Q: The target is a topoisomerase from Nitrososphaerota, with this sequence: MLVSEQEILELKEFIFQLNAIENGVVIVEGKRDSNALRKIGYTGKVLEFHRFTGMINFTDSVAKFERLIILFDRDKKGRTLTGKTIQLLQRRTKVDLTFKRKLRIITKGKIMFIEQLVSYESYLA

The starting design is a 64-residue minibinder: QSEEEIEEARKHVLDDMEDIVDELGDKKLAIRAYKKFLKVLKETGNAKEALKAAEKIMDDAVNQ

Folding the sequences together gives this model.
Amino acid sequence: MLVSEQEILELKEFIFQLNAIENGVVIVEGKRDSNALRKIGYTGKVLEFHRFTGMINFTDSVAKFERLIILFDRDKKGRTLTGKTIQLLQRRTKVDLTFKRKLRIITKGKIMFIEQLVSYESYLA
Amino acid sequence: QSEEEIEEARKHVLDDMEDIVDELGDKKLAIRAYKKFLKVLKETGNAKEALKAAEKIMDDAVNQ
């Protein structure tokens, strides 16, 4: 995988901005996704959808947080989860999609699955 | 603004529209955001401002 110097710099800024959020929780689908975020330098709180027992349990559990940074995968399942999450939570807490969009732009759409971010680890060290 | 910068911003807003339709099922919102992109681009000549304005419309709708 070829990664430009500009892409590396933009991804470093992305991680810095994500780490600067004090009152937010990052939401991913599963363990491999949260591991990938850790490997590229995210140090904040992350919760995994698949640790909950379904959509209602998930949304009721996370509604207490002030800001949810949604980073589900971009495949059909991830887009469906994103949509349902917005539908059930948009009037209960802040649902933040800005980092998902930033990541798509930075990586030029090369990353379909959040776990693929692990491939950037050596460039970011 | 170069034509390349404008076309790149257009691609981003089209991707945002596809996401909105897939995730929210709201084609009218997606069209409104794209119209805003075109309007700001015509008024300012600034692709980054146009993209930002379109994305604000979509973000505001997500956090009603």
């Amino acid at each position: 995988m070829l990664v430009s110097e500009q892409e590396i710099l933009e991804l470093k800024e992305f991680i810095f901005q994500l780490n600067a959020i004090e009152n937010g929780v990052v939401i991913v689908e599963g363990k491999r996704d949260s591991n990938a975020l850790r490997k590229i330098g995210y140090t904040g709180k992350v919760l995994e959808f698949h640790r909950f027992t379904g959509m209602i349990n998930f949304t009721d559990s996370v509604a207490k947080f002030e800001r949810l940074i949604i980073l589900f995968d971009r495949d059909k399942k991830g887009r469906t989860l994103t949509g349902k999450t917005i539908q059930l939570l948009q009037r209960r807490t802040k649902v933040d999609l800005t980092f998902k969009r930033k990541l798509r732009i930075i990586t030029k759409g090369k990353i379909m699955f959040i776990e693929q971010l692990v491939s950037y680890e050596s460039y970011l060290a | 603004q170069s034509e390349e910068e404008i076309e790149e911003a257009r691609k981003h807003v089209l991707d945002d529209m596809e996401d909105i339709v897939d995730e929210l099922g709201d084609k009218k919102l997606a069209i409104r955001a794209y119209k805003k992109f075109l309007k700001v681009l015509k008024e300012t000549g600034n692709a980054k401002e146009a993209l930002k304005a379109a994305e604000k419309i979509m973000d505001d709708a997500v956090n009603q």

What site does it cover?

A: A mostly helical surface. The target's Arg74, Arg79, Lys100, Arg101 and Arg104 present positive charge to binder helices 1 and 3, while its Ile86, Val95 and Leu97 form a hydrophobic patch. Residues numbered above 64 here are always the target's, the rest the binder's. All structures and outcomes are computed, with no measurement behind them.

Q: What does H12W/D16Y/N63M do?

A: This mutant is predicted to bind worse. It has no reliable pose, so only the old contacts are known: His12 against target Ile105, Asp16 salt-bridged to Arg104, and Asn63 hydrogen-bonded to the Val95 backbone. No single edit can be blamed.

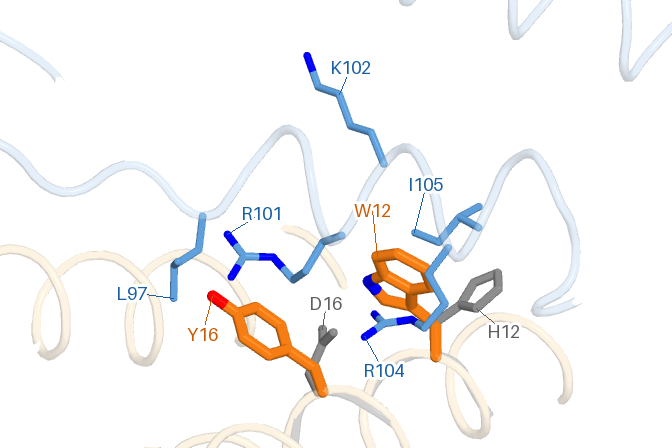
H12W and D16Y are overlaid on the earlier pose near target Arg101, Arg104 and Ile105, with old side chains gray, new ones orange and target residues blue. The close-ups each come from a single predicted structure, whose polar contacts are dashed; a bond that most other predictions lack is treated as absent in the text.

Q: And N63Y alone?

A: A weaker binder is expected, and its placement is uncertain. Asn63, at the end of helix 3, rests on target Lys94 and bonds to the Val95 backbone, a geometry tyrosine probably cannot reproduce.

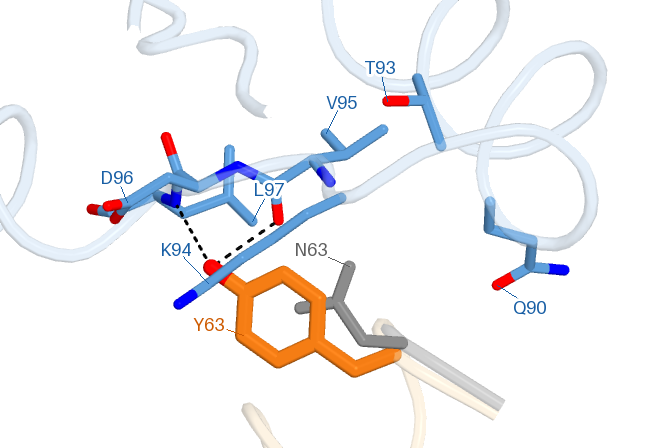
N63Y is shown beside target Lys94, Val95 and Asp96.

Q: What about D15E, in helix 1?

A: Predicted binding is about the same. The longer glutamate still lies against target Arg104 and adds a salt bridge to it, while binder Gln64 loses its hydrogen bond to Arg91. The edit is not kept.

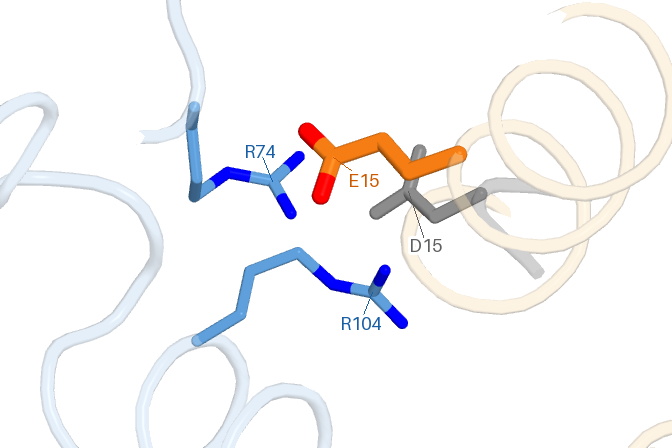
D15E appears with target Arg74 and Arg104.

Q: How does H12N fare?

A: It is expected to bind much like the incumbent, the best design so far, which stays. Histidine rests on target Ile105, whereas the smaller asparagine only grazes Ile105 and Arg104. Gln64 again loses its bond.

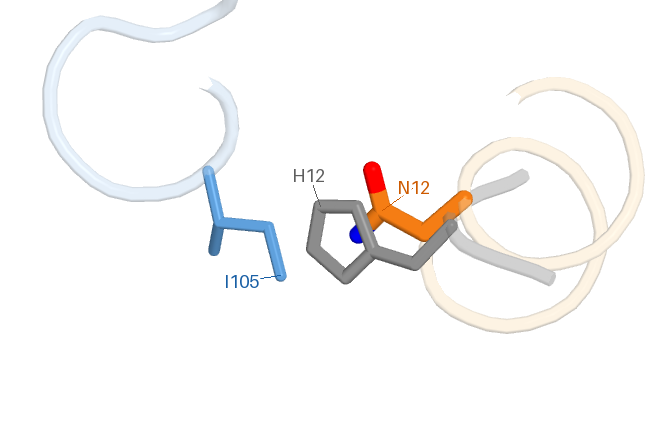
H12N is drawn next to target Ile105.

Q: What happens with L24A/D59R/V62E?

A: It is predicted to bind worse, with no dependable pose. In the incumbent, Leu24 and Val62 cover the target's hydrophobic patch and Asp59 pairs with Arg101. Reduced cover, a buried charge or repulsion from Arg101 could each contribute.

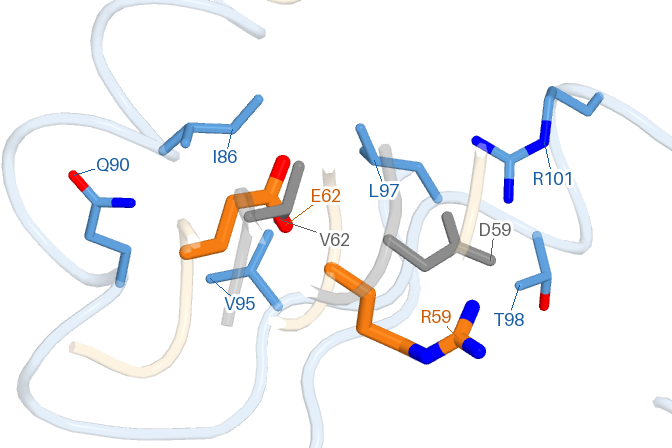
V62E and D59R are laid onto the earlier pose near target Ile86, Leu97 and Arg101.

Q: And the charge reversal D15R?

A: Predicted binding hardly moves, so the incumbent stands. Arginine still leans on target Arg104, despite like charges there and at Arg74, and the Gln64 bond goes. Position 15 seems tolerant of either charge.

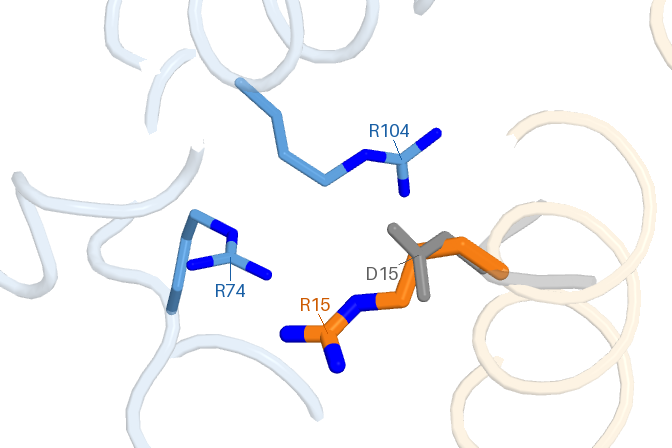
D15R is shown with target Arg74 and Arg104.

Q: What comes of D19N/D22L/L24V?

A: This mutant is expected to be a far weaker binder, and cannot be placed reliably. Asp19 normally pairs with target Arg74, Lys100 and Arg104, and Asp22 with Arg79. Neutralizing both is a plausible cause, though shortening Leu24 beside Ile86 may also matter.

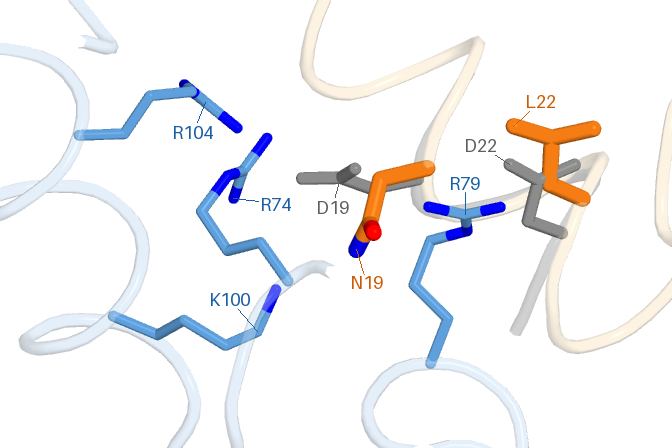
D19N and D22L are overlaid on the earlier pose with target Arg74, Arg79, Lys100 and Arg104.

Q: How about V62I?

A: It is predicted to bind about equally well and is not adopted. Isoleucine keeps valine's contacts with target Ile86 and Leu97 and its backbone hydrogen bond to Gln90, but leaves Val95; binder Asp16 also comes off Arg101. A slightly larger aliphatic group apparently fits.

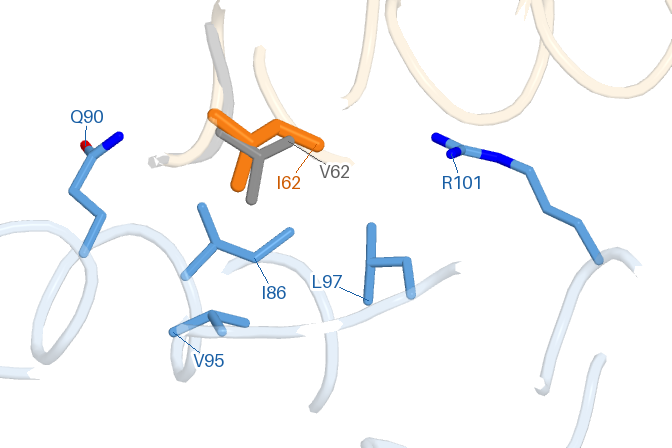
V62I appears among target Ile86, Gln90, Val95 and Leu97.

Q: What does H12I/D16Q/V62H give?

A: A weaker binder is expected, without a trustworthy pose. Glutamine removes the charge that pairs with target Arg104, histidine puts a polar ring where valine meets the hydrophobic patch, and the His12 contact with Ile105 may change. Their effects cannot be separated.

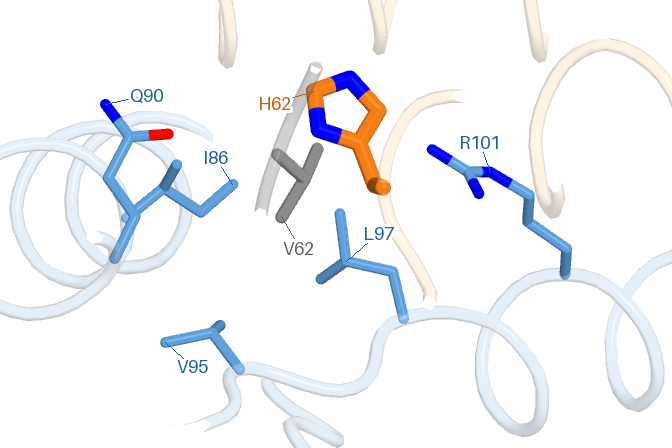
V62H is drawn with target Ile86, Val95 and Leu97.

Q: And D22E/E23K/V62W?

A: It is predicted to bind worse, and its pose is unresolved. Glu23 pairs with target Lys100 and lies against Arg79, so lysine there may be repelled. Tryptophan could also crowd the hydrophobic patch, while Glu22 retains the charge facing Arg79.

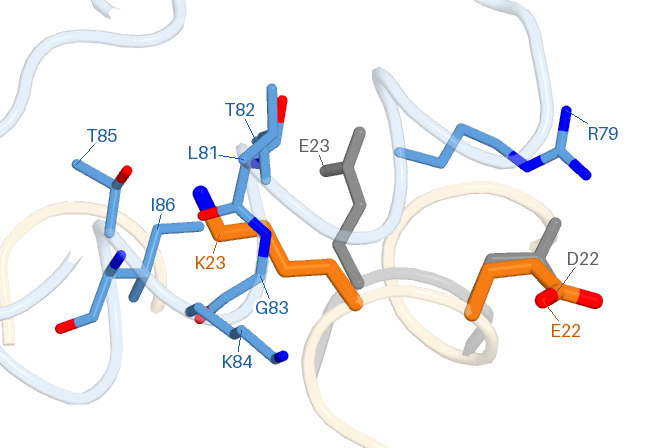
E23K and D22E are laid onto the earlier pose near target Arg79, Thr82 and Ile86.

Q: What does E55P do in helix 3?

A: Expected binding is essentially unchanged, and the incumbent remains. Proline gives up the salt bridge to target Arg101 but nestles against Thr98, Arg101, Lys102 and Ile105. Helix 1 gains contacts, while the Asp19–Lys100 and Asp59–Arg101 bridges disappear, so gains and losses may cancel.

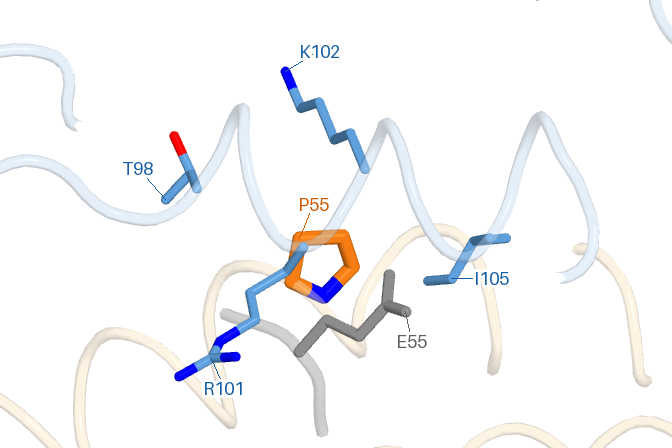
E55P is shown near target Thr98, Arg101, Lys102 and Ile105, with the old binder laid onto the new pose.

Q: What about D16Y/V62H?

A: The mutant is predicted to bind worse, with no clear placement. It replaces both the acid facing target Arg104 and the valine on the hydrophobic patch; either could be responsible.

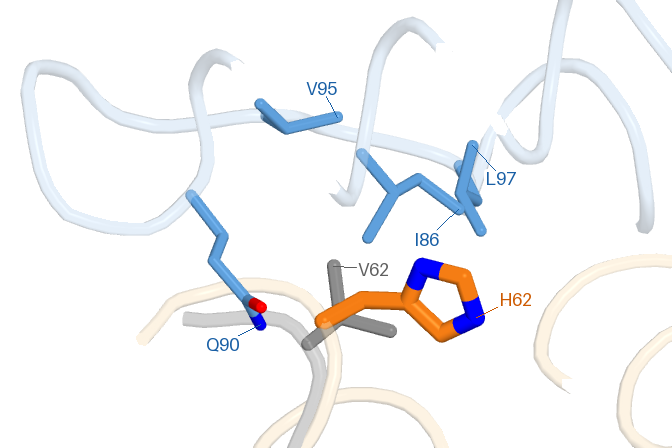
V62H is overlaid on the earlier pose among target Ile86, Gln90, Val95 and Leu97.

Q: How does D19E/E55H fare?

A: It is predicted to bind better and becomes the incumbent. Glu19 preserves the bridges to target Arg74, Lys100 and Arg104, and its longer chain now lies along Arg104. His55 stays against Arg101, exchanging a salt bridge for a hydrogen bond. A closer fit at either position may explain the gain, despite loss of the Gln64 bond.

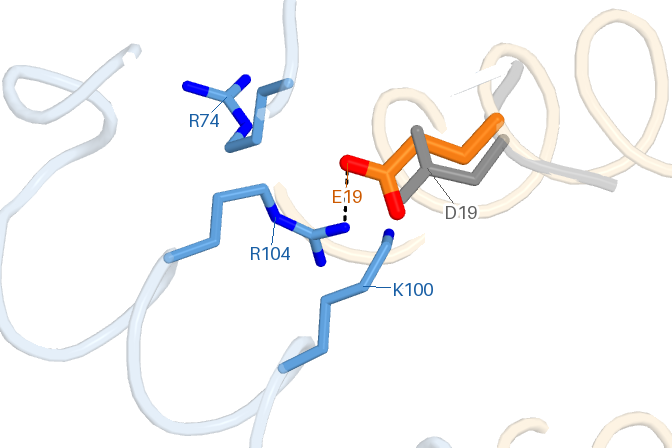
D19E appears with target Arg74, Lys100 and Arg104.

Q: And N63I on that background?

A: It is expected to be a weaker binder. Isoleucine still touches target Lys94, but its side chain cannot hydrogen-bond to the Val95 backbone. Neighboring Val62 also loses its hold on Gln90 and Val95, suggesting that asparagine anchors this helix end.

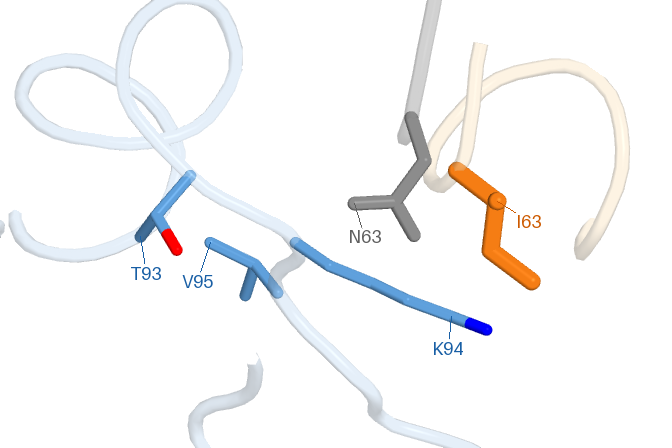
N63I is drawn beside target Thr93, Lys94 and Val95.

Q: What happens with H12N/D15E/K52A?

A: A stronger binder is expected, and all three edits carry forward. Asn12 keeps the contact with target Ile105 and adds a backbone hydrogen bond to Arg104. Glu15 forms a salt bridge with Arg104, which Asp15 only brushes in the incumbent. Position 52 has no lasting target contact either way. H12N and D15E are each neutral in the starting design, so the gain may depend on their combination, the new background or K52A.

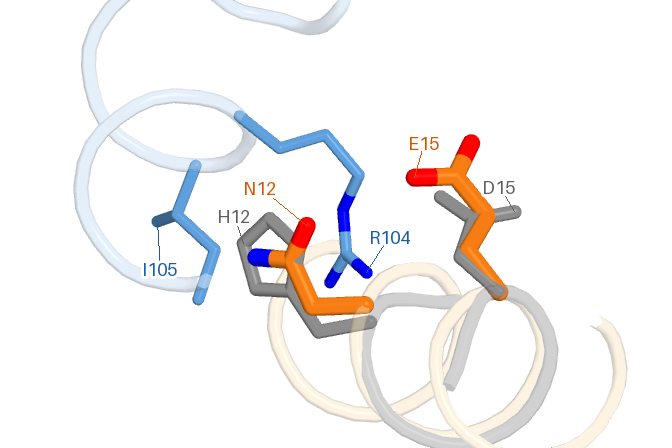
H12N and D15E are shown with target Arg104 and Ile105.

Q: What about A33I, in helix 2?

A: It is predicted to bind better and is kept. Neither side chain steadily touches the target, and Glu19 loses its bridge to Arg74, so the contacts do not explain the result.

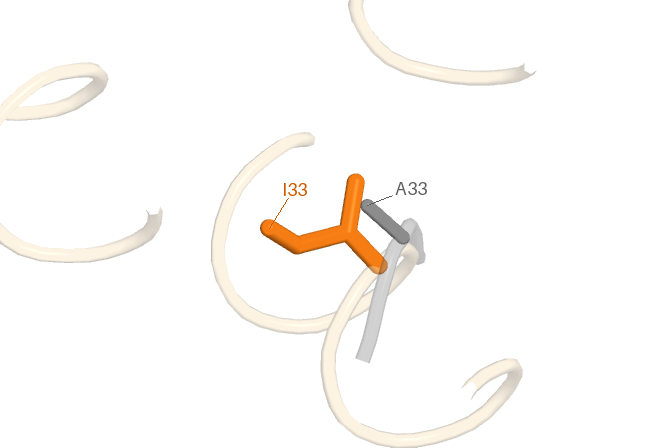
A33I is shown with no target residue close enough to draw.

Q: And D16E/E23Q?

A: This mutant is predicted to bind far worse. Glu16 pairs with target Arg101 as well as Arg104, while Gln23 stays against Arg79 and Thr82 but forfeits the Lys100 bridge. Glu19 loses Lys100 too, and Asn12 and Glu15 lose contacts with Arg104. The missing charge or the longer residue 16 may unsettle helix 1.

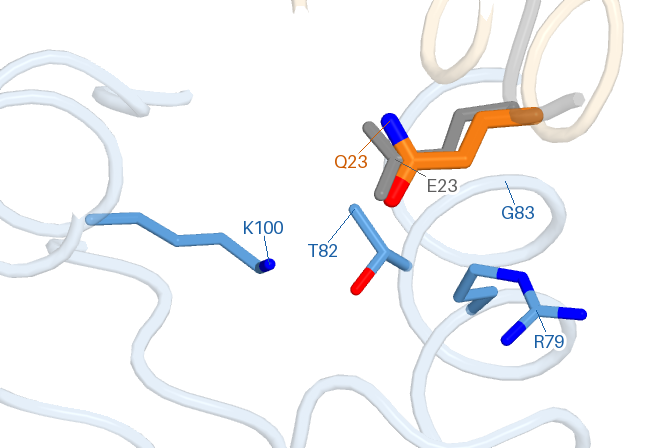
E23Q appears with target Arg79, Thr82 and Lys100.

Q: Which design is best overall?

A: The one carrying H12N/D15E/D19E/A33I/K52A/E55H. It is predicted to bind far better than the start, with a confidently modelled interface: QSEEEIEEARKNVLEDMEEIVDELGDKKLAIRIYKKFLKVLKETGNAKEALAAAHKIMDDAVNQ

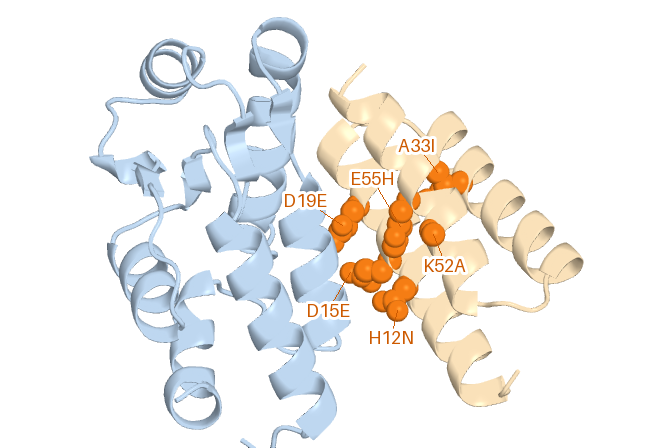
The whole final complex shows the target in pale blue, the binder in pale orange and side chains that differ from the start as orange spheres.

Q: What does this target want from a binder?

A: The predictions favor an acidic face on helix 1. In the best design, Glu15 pairs with target Arg74, Asp16 with Arg104, Glu19 with Lys100 and Arg104, Asp22 with Arg79, and Glu23 with Lys100, while Asn12 meets Arg104 and Ile105. On helix 3, His55 and Asp59 engage Arg101.

They also favor aliphatic side chains at binder positions 24 and 62 for the hydrophobic patch, asparagine at 63 for the Val95 backbone, and isoleucine at 33, away from the interface. They argue against tyrosine or isoleucine at 63. Less certainly, because those edits come in combinations, they discourage removing the acids at 16, 19, 22, 23 and 59, shrinking Leu24, or putting charged or aromatic residues at 62.